# Greasy Helices, Acidic Edges: Working a Nanobody Interface

The target is a DUF7660 domain-containing protein from Actinomycetota. Its binding site poses a mixed chemical problem. Helix and loop residues such as I4, A7, W49, A55, V58, L65, A72 and L75 offer greasy surface, while E5, D44, E52, E68 and E77 place negative charge among them. A binder has to cover the first without mishandling the second.

Target sequence: MNMIESARRVTDRESLVEFVREMRDDLNSGDGSWENPTLERFLDALAAWCSESSAAEVVAPSWTLVAEMLGAASLYE

The binder is a nanobody, numbered here sequentially along the chain, not by an antibody scheme.

Starting binder sequence: QVQLQESGGGLVQAGGSLRLSCAASGSSHIISAMGWYRQAPGKQRELVAVILFYTAGYADSVKGRFTISRDNAKNTVYLQMDSLRPEDTAVYYCNAVLLTREGNEYWGQGTQVTVSS

Predicted complex (target, then binder):
Amino acid sequence: MNMIESARRVTDRESLVEFVREMRDDLNSGDGSWENPTLERFLDALAAWCSESSAAEVVAPSWTLVAEMLGAASLYE
Amino acid sequence: QVQLQESGGGLVQAGGSLRLSCAASGSSHIISAMGWYRQAPGKQRELVAVILFYTAGYADSVKGRFTISRDNAKNTVYLQMDSLRPEDTAVYYCNAVLLTREGNEYWGQGTQVTVSS
Repeated sequence: MNMIESARRVTDRESLVEFVREMRDDLNSGDGSWENPTLERFLDALAAWCSESSAAEVVAPSWTLVAEMLGAASLYE
Repeated sequence: QVQLQESGGGLVQAGGSLRLSCAASGSSHIISAMGWYRQAPGKQRELVAVILFYTAGYADSVKGRFTISRDNAKNTVYLQMDSLRPEDTAVYYCNAVLLTREGNEYWGQGTQVTVSS
């Protein structure tokens, strides 16, 4: 499952729900793609990515952006 | 170490177009954002456009004239610059940000864009 590639298709609430469920399924598969597989690590990575991304100040909120943030947090090193 | 190589700069008449390219190589980490900045003589470097994996943002001065795009498989970012004006004259710098907590931002050496009236 390529989390980054899948985020491209997230354009509304329904596709976001599908994306998050795919993320959960990917986590449960145990294939080792997640860098941050626990709740504490994921939340920490999400906060770190959001605080370090100065680009986010010029990028408008969107369903796709939310999916990108979630995918990035799962992979953030 | 990430290396960024810009291309596509040059001299163009006002109203014309240019397309900049920047390829990133040498990264073992995911590049979470790429962008273009510019610096005119005597001015501070300013953001022109940025793209995350898919979502883009633009400085107000270029909205509707410039389009940023990214080929994630090639780690390459493009800036299509249309309806160019003399005030767009600057050195344009490519920027890449890694999806890591440390040592995560890299810059190209710049490519000159000169728009003549």

Every structure and every outcome below is computed by a structure prediction model; no assay has measured any of them.

In the starting model, the binder's CDR2 residues L52, F53 and Y54 meet W49, I4, A7 and R8, and Y54 and T55 hydrogen-bond to E68. In CDR3, L99 lies against W49, A72, L75 and Y76, while R101 forms a salt bridge with D44. Each mutant is compared with the baseline, the best design so far, and replaces it only if predicted to bind better.

## CDR2, from G57 to Y54 and T55

Will G57R let the binder engage the target more strongly?

Result: No, the prediction is far weaker binding. Binder G57 sits in CDR2 and only grazes the target's V58 and V59. R57 lies against both valines, and its side chain hydrogen-bonds to the backbone of E57. Meanwhile, the binder's L47 loses V58 and T55 loses V59. A likely reason is that a large, charged side chain suits this greasy spot poorly.

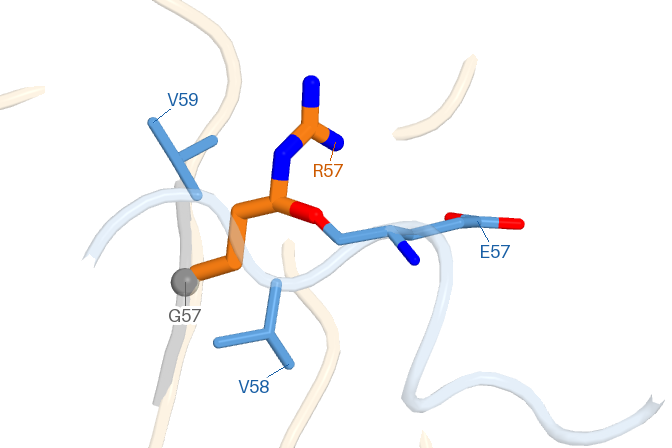
G57R with target residues E57, V58 and V59; the old side chain is gray, the new one orange and the target blue. These views use one predicted model apiece and draw its polar contacts as dashes; the text follows the consensus of the predictions, so the two can differ.

Is the mutant V50I, Y54D, L99D harmful or helpful to the complex with the target?

Result: Harmful, by a large predicted margin. In the baseline, V50 touches A55, Y54 contacts I4, E5, A7, R8 and E68, and L99 covers a greasy patch around W49 and L75. The model cannot place the mutant reliably, so its new contacts are unknown. The two aspartates probably hurt, since they bring negative charge to acidic and greasy surroundings, but the three changes cannot be separated.

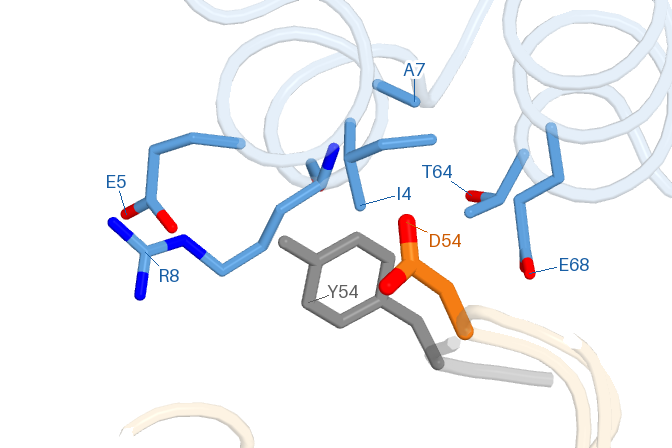
Y54D, laid onto the earlier design's pose, with target residues I4, E5, A7, R8, T64 and E68.

Does T55S improve complementarity at the interface with the target?

Result: No, predicted binding is about unchanged. In CDR2, T55 touches V59 and hydrogen-bonds to E68 through both its backbone and its side chain. S55 keeps both hydrogen bonds but gives up V59, and the neighboring Y54 loses its hydrogen bond to E5. Serine retains the hydroxyl and drops only a methyl group, which may be why so little changes.

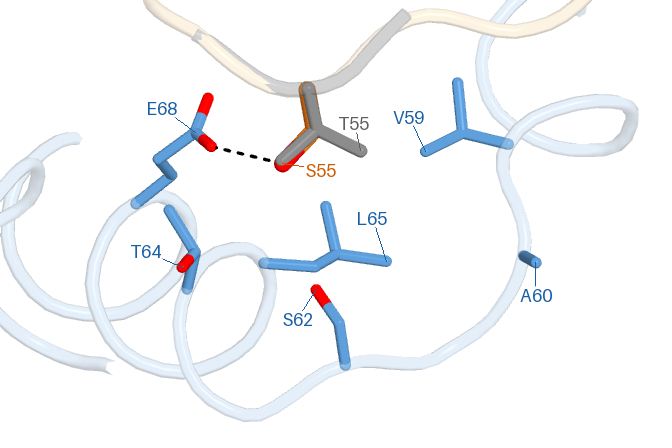
T55S with target residues V59, A60, S62, T64, L65 and E68.

## CDR2 and CDR3 on the greasy surface, and A33 in CDR1

Is the mutant L52P, F53Y, L99Y deleterious to binding of the target?

Result: Yes, strongly so in the prediction. The baseline's L52 rests on W49, F53 meets I4 while its backbone hydrogen-bonds to E68, and L99 spans W49, A72, L75 and Y76. No dependable placement emerges for the mutant. One possible reason is that Y99 is larger than leucine and brings a polar hydroxyl to a greasy patch. The other two changes could matter as much.

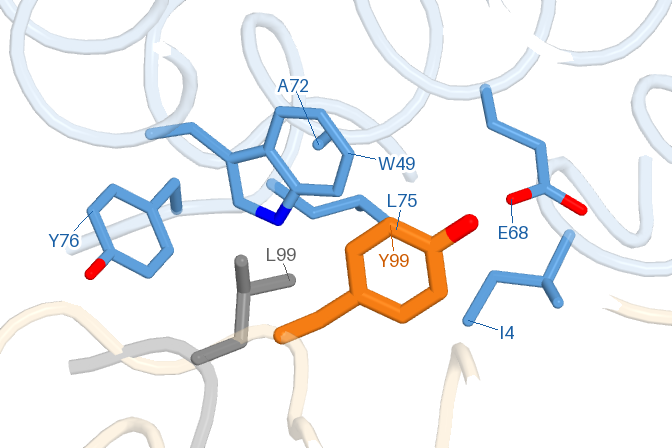
L99Y with target residues I4, W49, E68, A72, L75 and Y76.

Following A33R, how does the binder compare with the baseline in its binding to the target?

Result: It is predicted to bind comparably. A33, in CDR1, has no steady contact with the target. R33 comes near E52, S53, A55 and A56 but only skims them, and Y54 loses its hydrogen bond to E5. The positive charge forms no salt bridge in this model, which may explain the lack of gain.

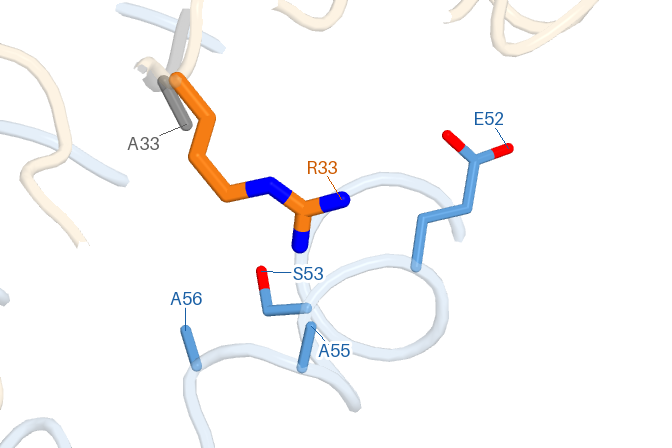
A33R with target residues E52, S53, A55 and A56.

## Y54, L99 and R101 across two loops

Rank the mutant S32D, Y54S, R101E against the baseline: which binds the target more strongly?

Result: The baseline, by a wide predicted margin. S32 in CDR1 makes only slight contact with W49, but Y54 and R101 are both heavily engaged, R101 through its salt bridge with D44. The mutant has no reliable modelled placement. Glutamate at 101 would probably repel D44 where arginine attracts it, though the other changes may share the blame.

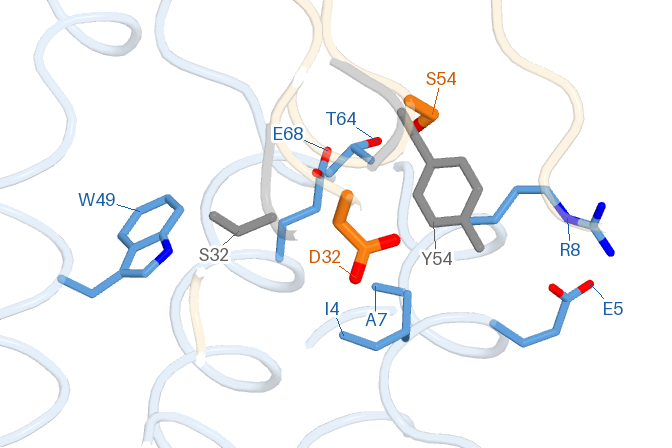
Y54S and S32D, laid onto the earlier design's pose, with target residues I4, E5, A7, R8, W49, T64 and E68.

Will the mutant Y54R, L99W, R101K let the binder engage the target more strongly?

Result: No, far less strongly, according to the prediction. K101 keeps the positive charge, while R54 gives up tyrosine's aromatic ring and W99 is much bulkier than leucine. Again the model finds no trustworthy placement. Crowding by W99 is a plausible cause, but this mutant cannot show which change does the damage.

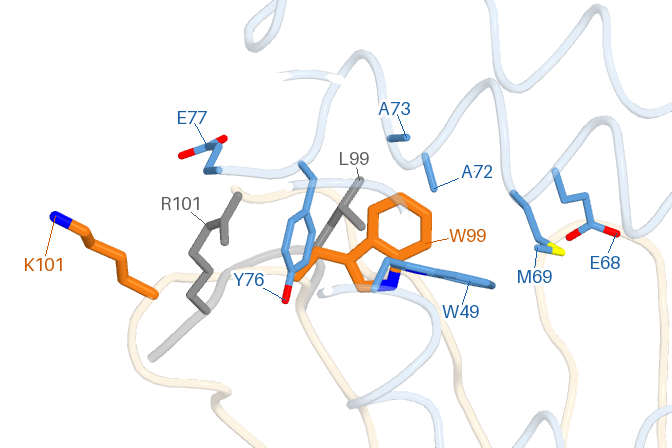
L99W and R101K, laid onto the earlier design's pose, with target residues W49, E68, M69, A72, A73, Y76 and E77.

Is the mutant V50W, T55N, L99F harmful or helpful to the complex with the target?

Result: Harmful, with a large predicted loss. V50 makes a small contact with A55, T55 serves E68, and L99 sits against W49, A72, L75 and Y76. The mutant's position on the target is not predicted with confidence. W50 and F99 are both greasy but larger than the residues they replace, so poor fit is a reasonable guess for the set as a whole.

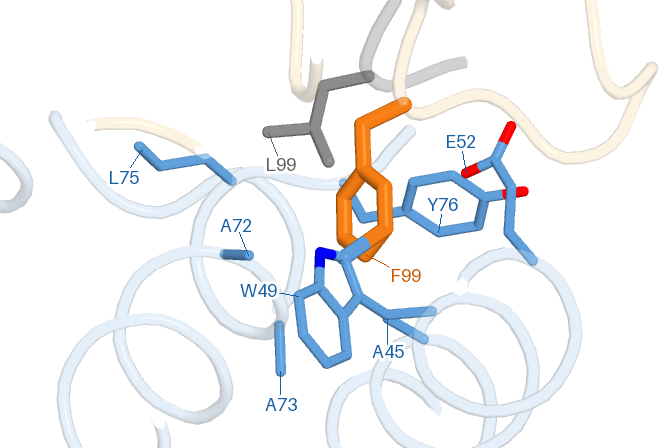
L99F with target residues A45, W49, E52, A72, A73, L75 and Y76.

Does L99Q improve complementarity at the interface with the target?

Result: No, predicted binding is much worse. Here L99 changes alone. Q99 still touches Y76 and keeps the backbone hydrogen bond with E77, but it loses W49, A72 and L75. Elsewhere, I30 gains I4, the binder's R101 comes close to the target's R41, and Y54 loses E5. The likeliest reason is that a polar amide cannot replace leucine's greasy cover.

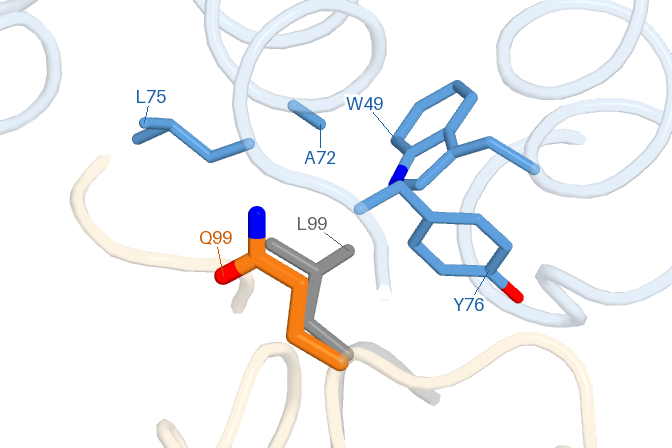
L99Q with target residues W49, A72, L75 and Y76.

## F53, G57 and R101 changed together

Is the mutant F53L, G57A, R101H deleterious to binding of the target?

Result: Yes, strongly, in the prediction. L53 preserves the contact with I4 and the backbone hydrogen bond to E68, and A57 settles against V58 and V59. H101, however, keeps only Y76, losing the salt bridge with D44 and the contact with E77. L47 also loses V58. The missing charge pair is the clearest candidate, but it is not isolated.

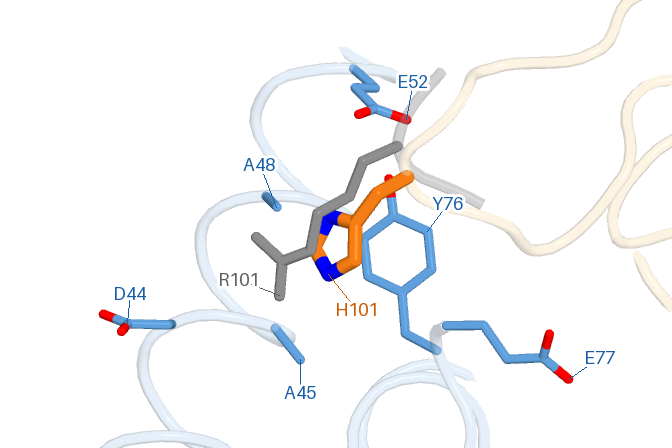
R101H with target residues D44, A45, A48, E52, Y76 and E77.

Following F53V, G57K, R101G, how does the binder compare with the baseline in its binding to the target?

Result: It is predicted to bind far worse. V53 is smaller than phenylalanine, K57 adds charge beside V58 and V59, and G101 has no side chain to reach D44, Y76 or E77. The model gives no secure placement, so specific losses cannot be read off. Losing the charge opposite D44 probably contributes.

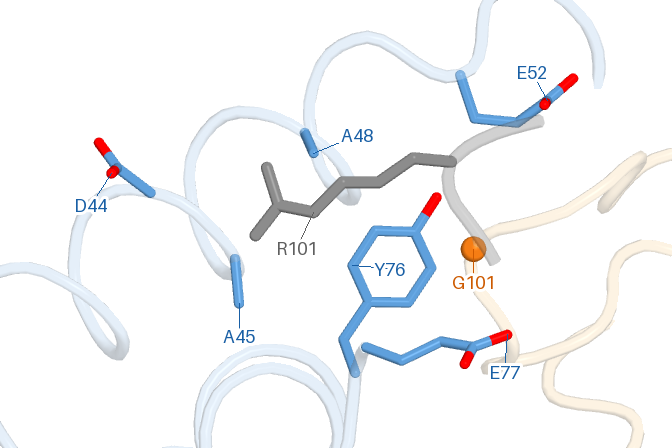
R101G with target residues D44, A45, A48, E52, Y76 and E77.

## CDR1 and E52

Rank the mutant A33R, T55S, V97A against the baseline: which binds the target more strongly?

Result: The mutant appears stronger, a plain predicted gain. R33 now forms a salt bridge with E52. S55 keeps both hydrogen bonds to E68, and A97, in CDR3, lightly meets E52. L47 gains A55 as V50 loses it, and Y54 loses E5. The new opposite-charge pair is a likely contributor, but A33R and T55S were each neutral alone and V97A has no solo test, so the credit belongs to the set. All three changes carry forward into the baseline.

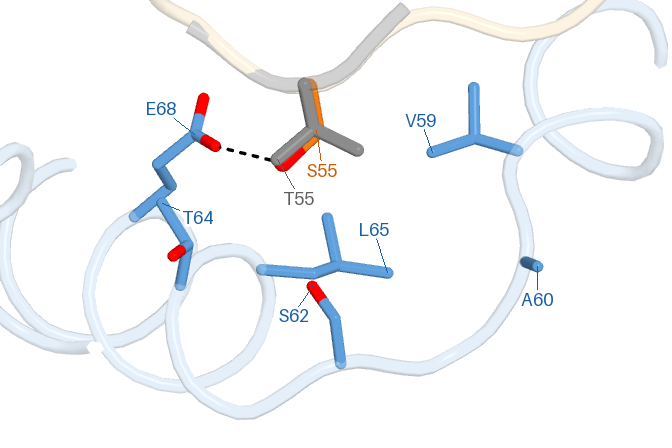
T55S with target residues V59, A60, S62, T64, L65 and E68.

## Y54 again, with partners in each loop

Will the mutant Y54L, G57L, L99I let the binder engage the target more strongly?

Result: No, far less strongly, by prediction. L54 keeps R8, E68 and the backbone hydrogen bond, and gains A7, but loses I4. L57 reaches S54, E57 and V58. I99 holds L75 and Y76 but gives up W49 and A72. The R33 salt bridge with E52 also disappears, as do L47's contacts. All three replacements are greasy, so greasiness alone seems insufficient; which change matters most is unresolved.

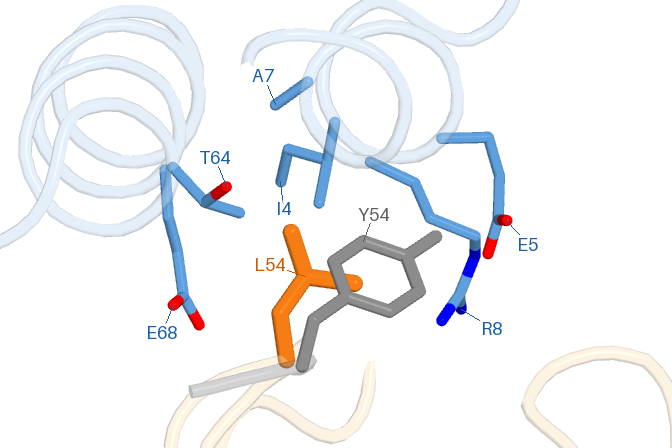
Y54L with target residues I4, E5, A7, R8, T64 and E68.

Is the mutant S32W, Y54M, R101K harmful or helpful to the complex with the target?

Result: Harmful, by a plain predicted margin. W32 gains real contact with W49 and E52. M54 loses I4 but keeps R8, E68 and the backbone hydrogen bond. K101 still touches Y76 and E77 but no longer pairs with D44, and L99 loses W49. The lost charge pair may outweigh the tryptophan's gains, although the changes came together.

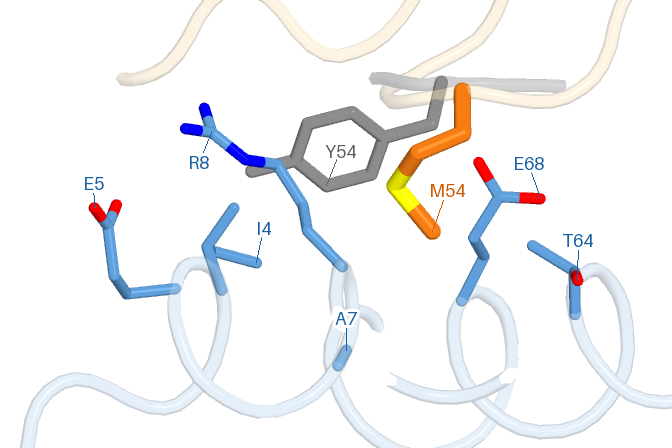
Y54M with target residues I4, E5, A7, R8, T64 and E68.

## R101's neighbor in CDR3

Does E102R improve complementarity at the interface with the target?

Result: Yes, predicted binding improves plainly. E102 has no steady contact, whereas R102 forms a salt bridge with E77. R101 also gains A48. In exchange, H29 and the backbone of L99 lose their hydrogen bonds to E77. Replacing a negative charge with a positive one near an acidic residue is the probable reason. This single change joins the baseline.

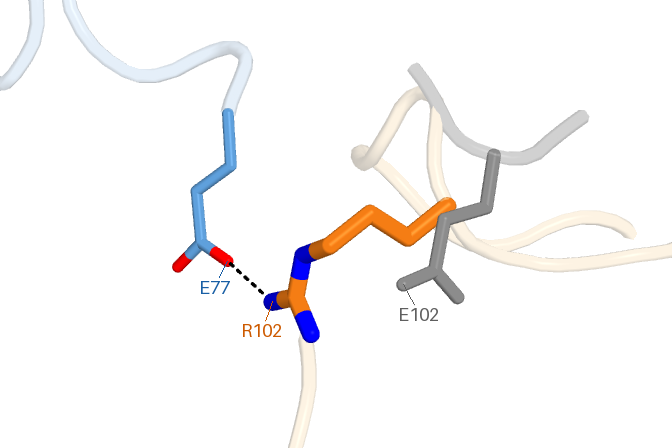
E102R with target residue E77.

## L52 in the middle of CDR2

Is L52I deleterious to binding of the target?

Result: Yes, strongly so in the prediction. L52 only lightly meets W49, L65 and E68, while I52 sits more firmly on W49 and A56. Yet F53 loses its backbone hydrogen bond to E68, and Y54 loses A7 and its side-chain contact with E68. Isoleucine is as greasy as leucine but shaped differently, which may disturb its neighbors. The contacts only partly explain so large a drop.

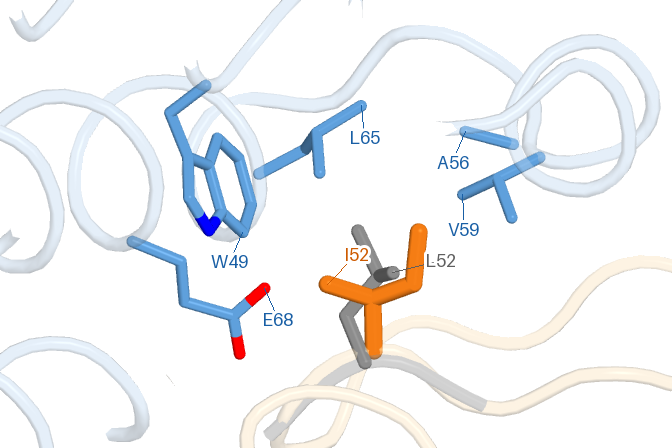
L52I with target residues W49, A56, V59, L65 and E68.

## The overall best design

The best design carries A33R, T55S, V97A and E102R, and is predicted to bind better than the starting binder.

Final binder sequence: QVQLQESGGGLVQAGGSLRLSCAASGSSHIISRMGWYRQAPGKQRELVAVILFYSAGYADSVKGRFTISRDNAKNTVYLQMDSLRPEDTAVYYCNAALLTRRGNEYWGQGTQVTVSS

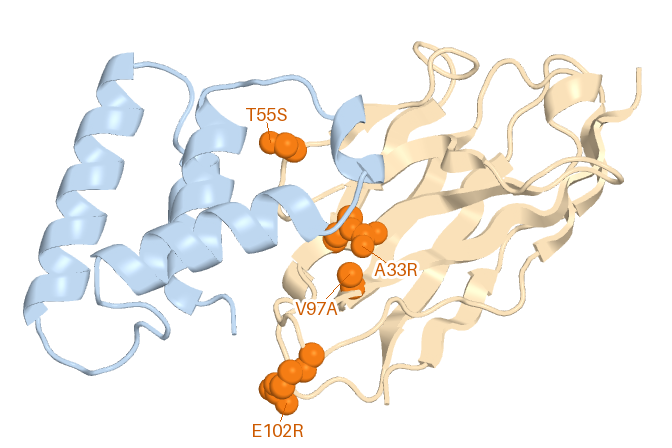
The whole final complex, with the target pale blue, the binder pale orange and the side chains that differ from the start shown as orange spheres.

## What this target wants from a binder

The predictions favor leucine at 99, covering W49, L75 and Y76. Glutamine alone costs a great deal, and every mutant carrying aspartate, tyrosine, tryptophan, phenylalanine or isoleucine there also loses, though always alongside other changes.

They favor positive charge facing the acidic residues: R101 toward D44, R102 toward E77 and R33 toward E52. The case for R102 is the cleanest, because it was tested alone. R33 helps only as part of a set. At 101, every replacement, even lysine, appears in a losing mutant, but none was tested alone.

In CDR2, keep L52, since even isoleucine is predicted to be costly. Keeping F53 and Y54 is the cautious choice: every mutant that alters them loses, but never through that change alone. Position 55 wants a small hydroxyl side chain for E68, and serine serves about as well as threonine. G57 is best left small, as arginine there is harmful by itself.

Above all, avoid polar groups on the greasy patch under L99, avoid negative charge opposite D44, and do not assume that a new contact pays for those it displaces.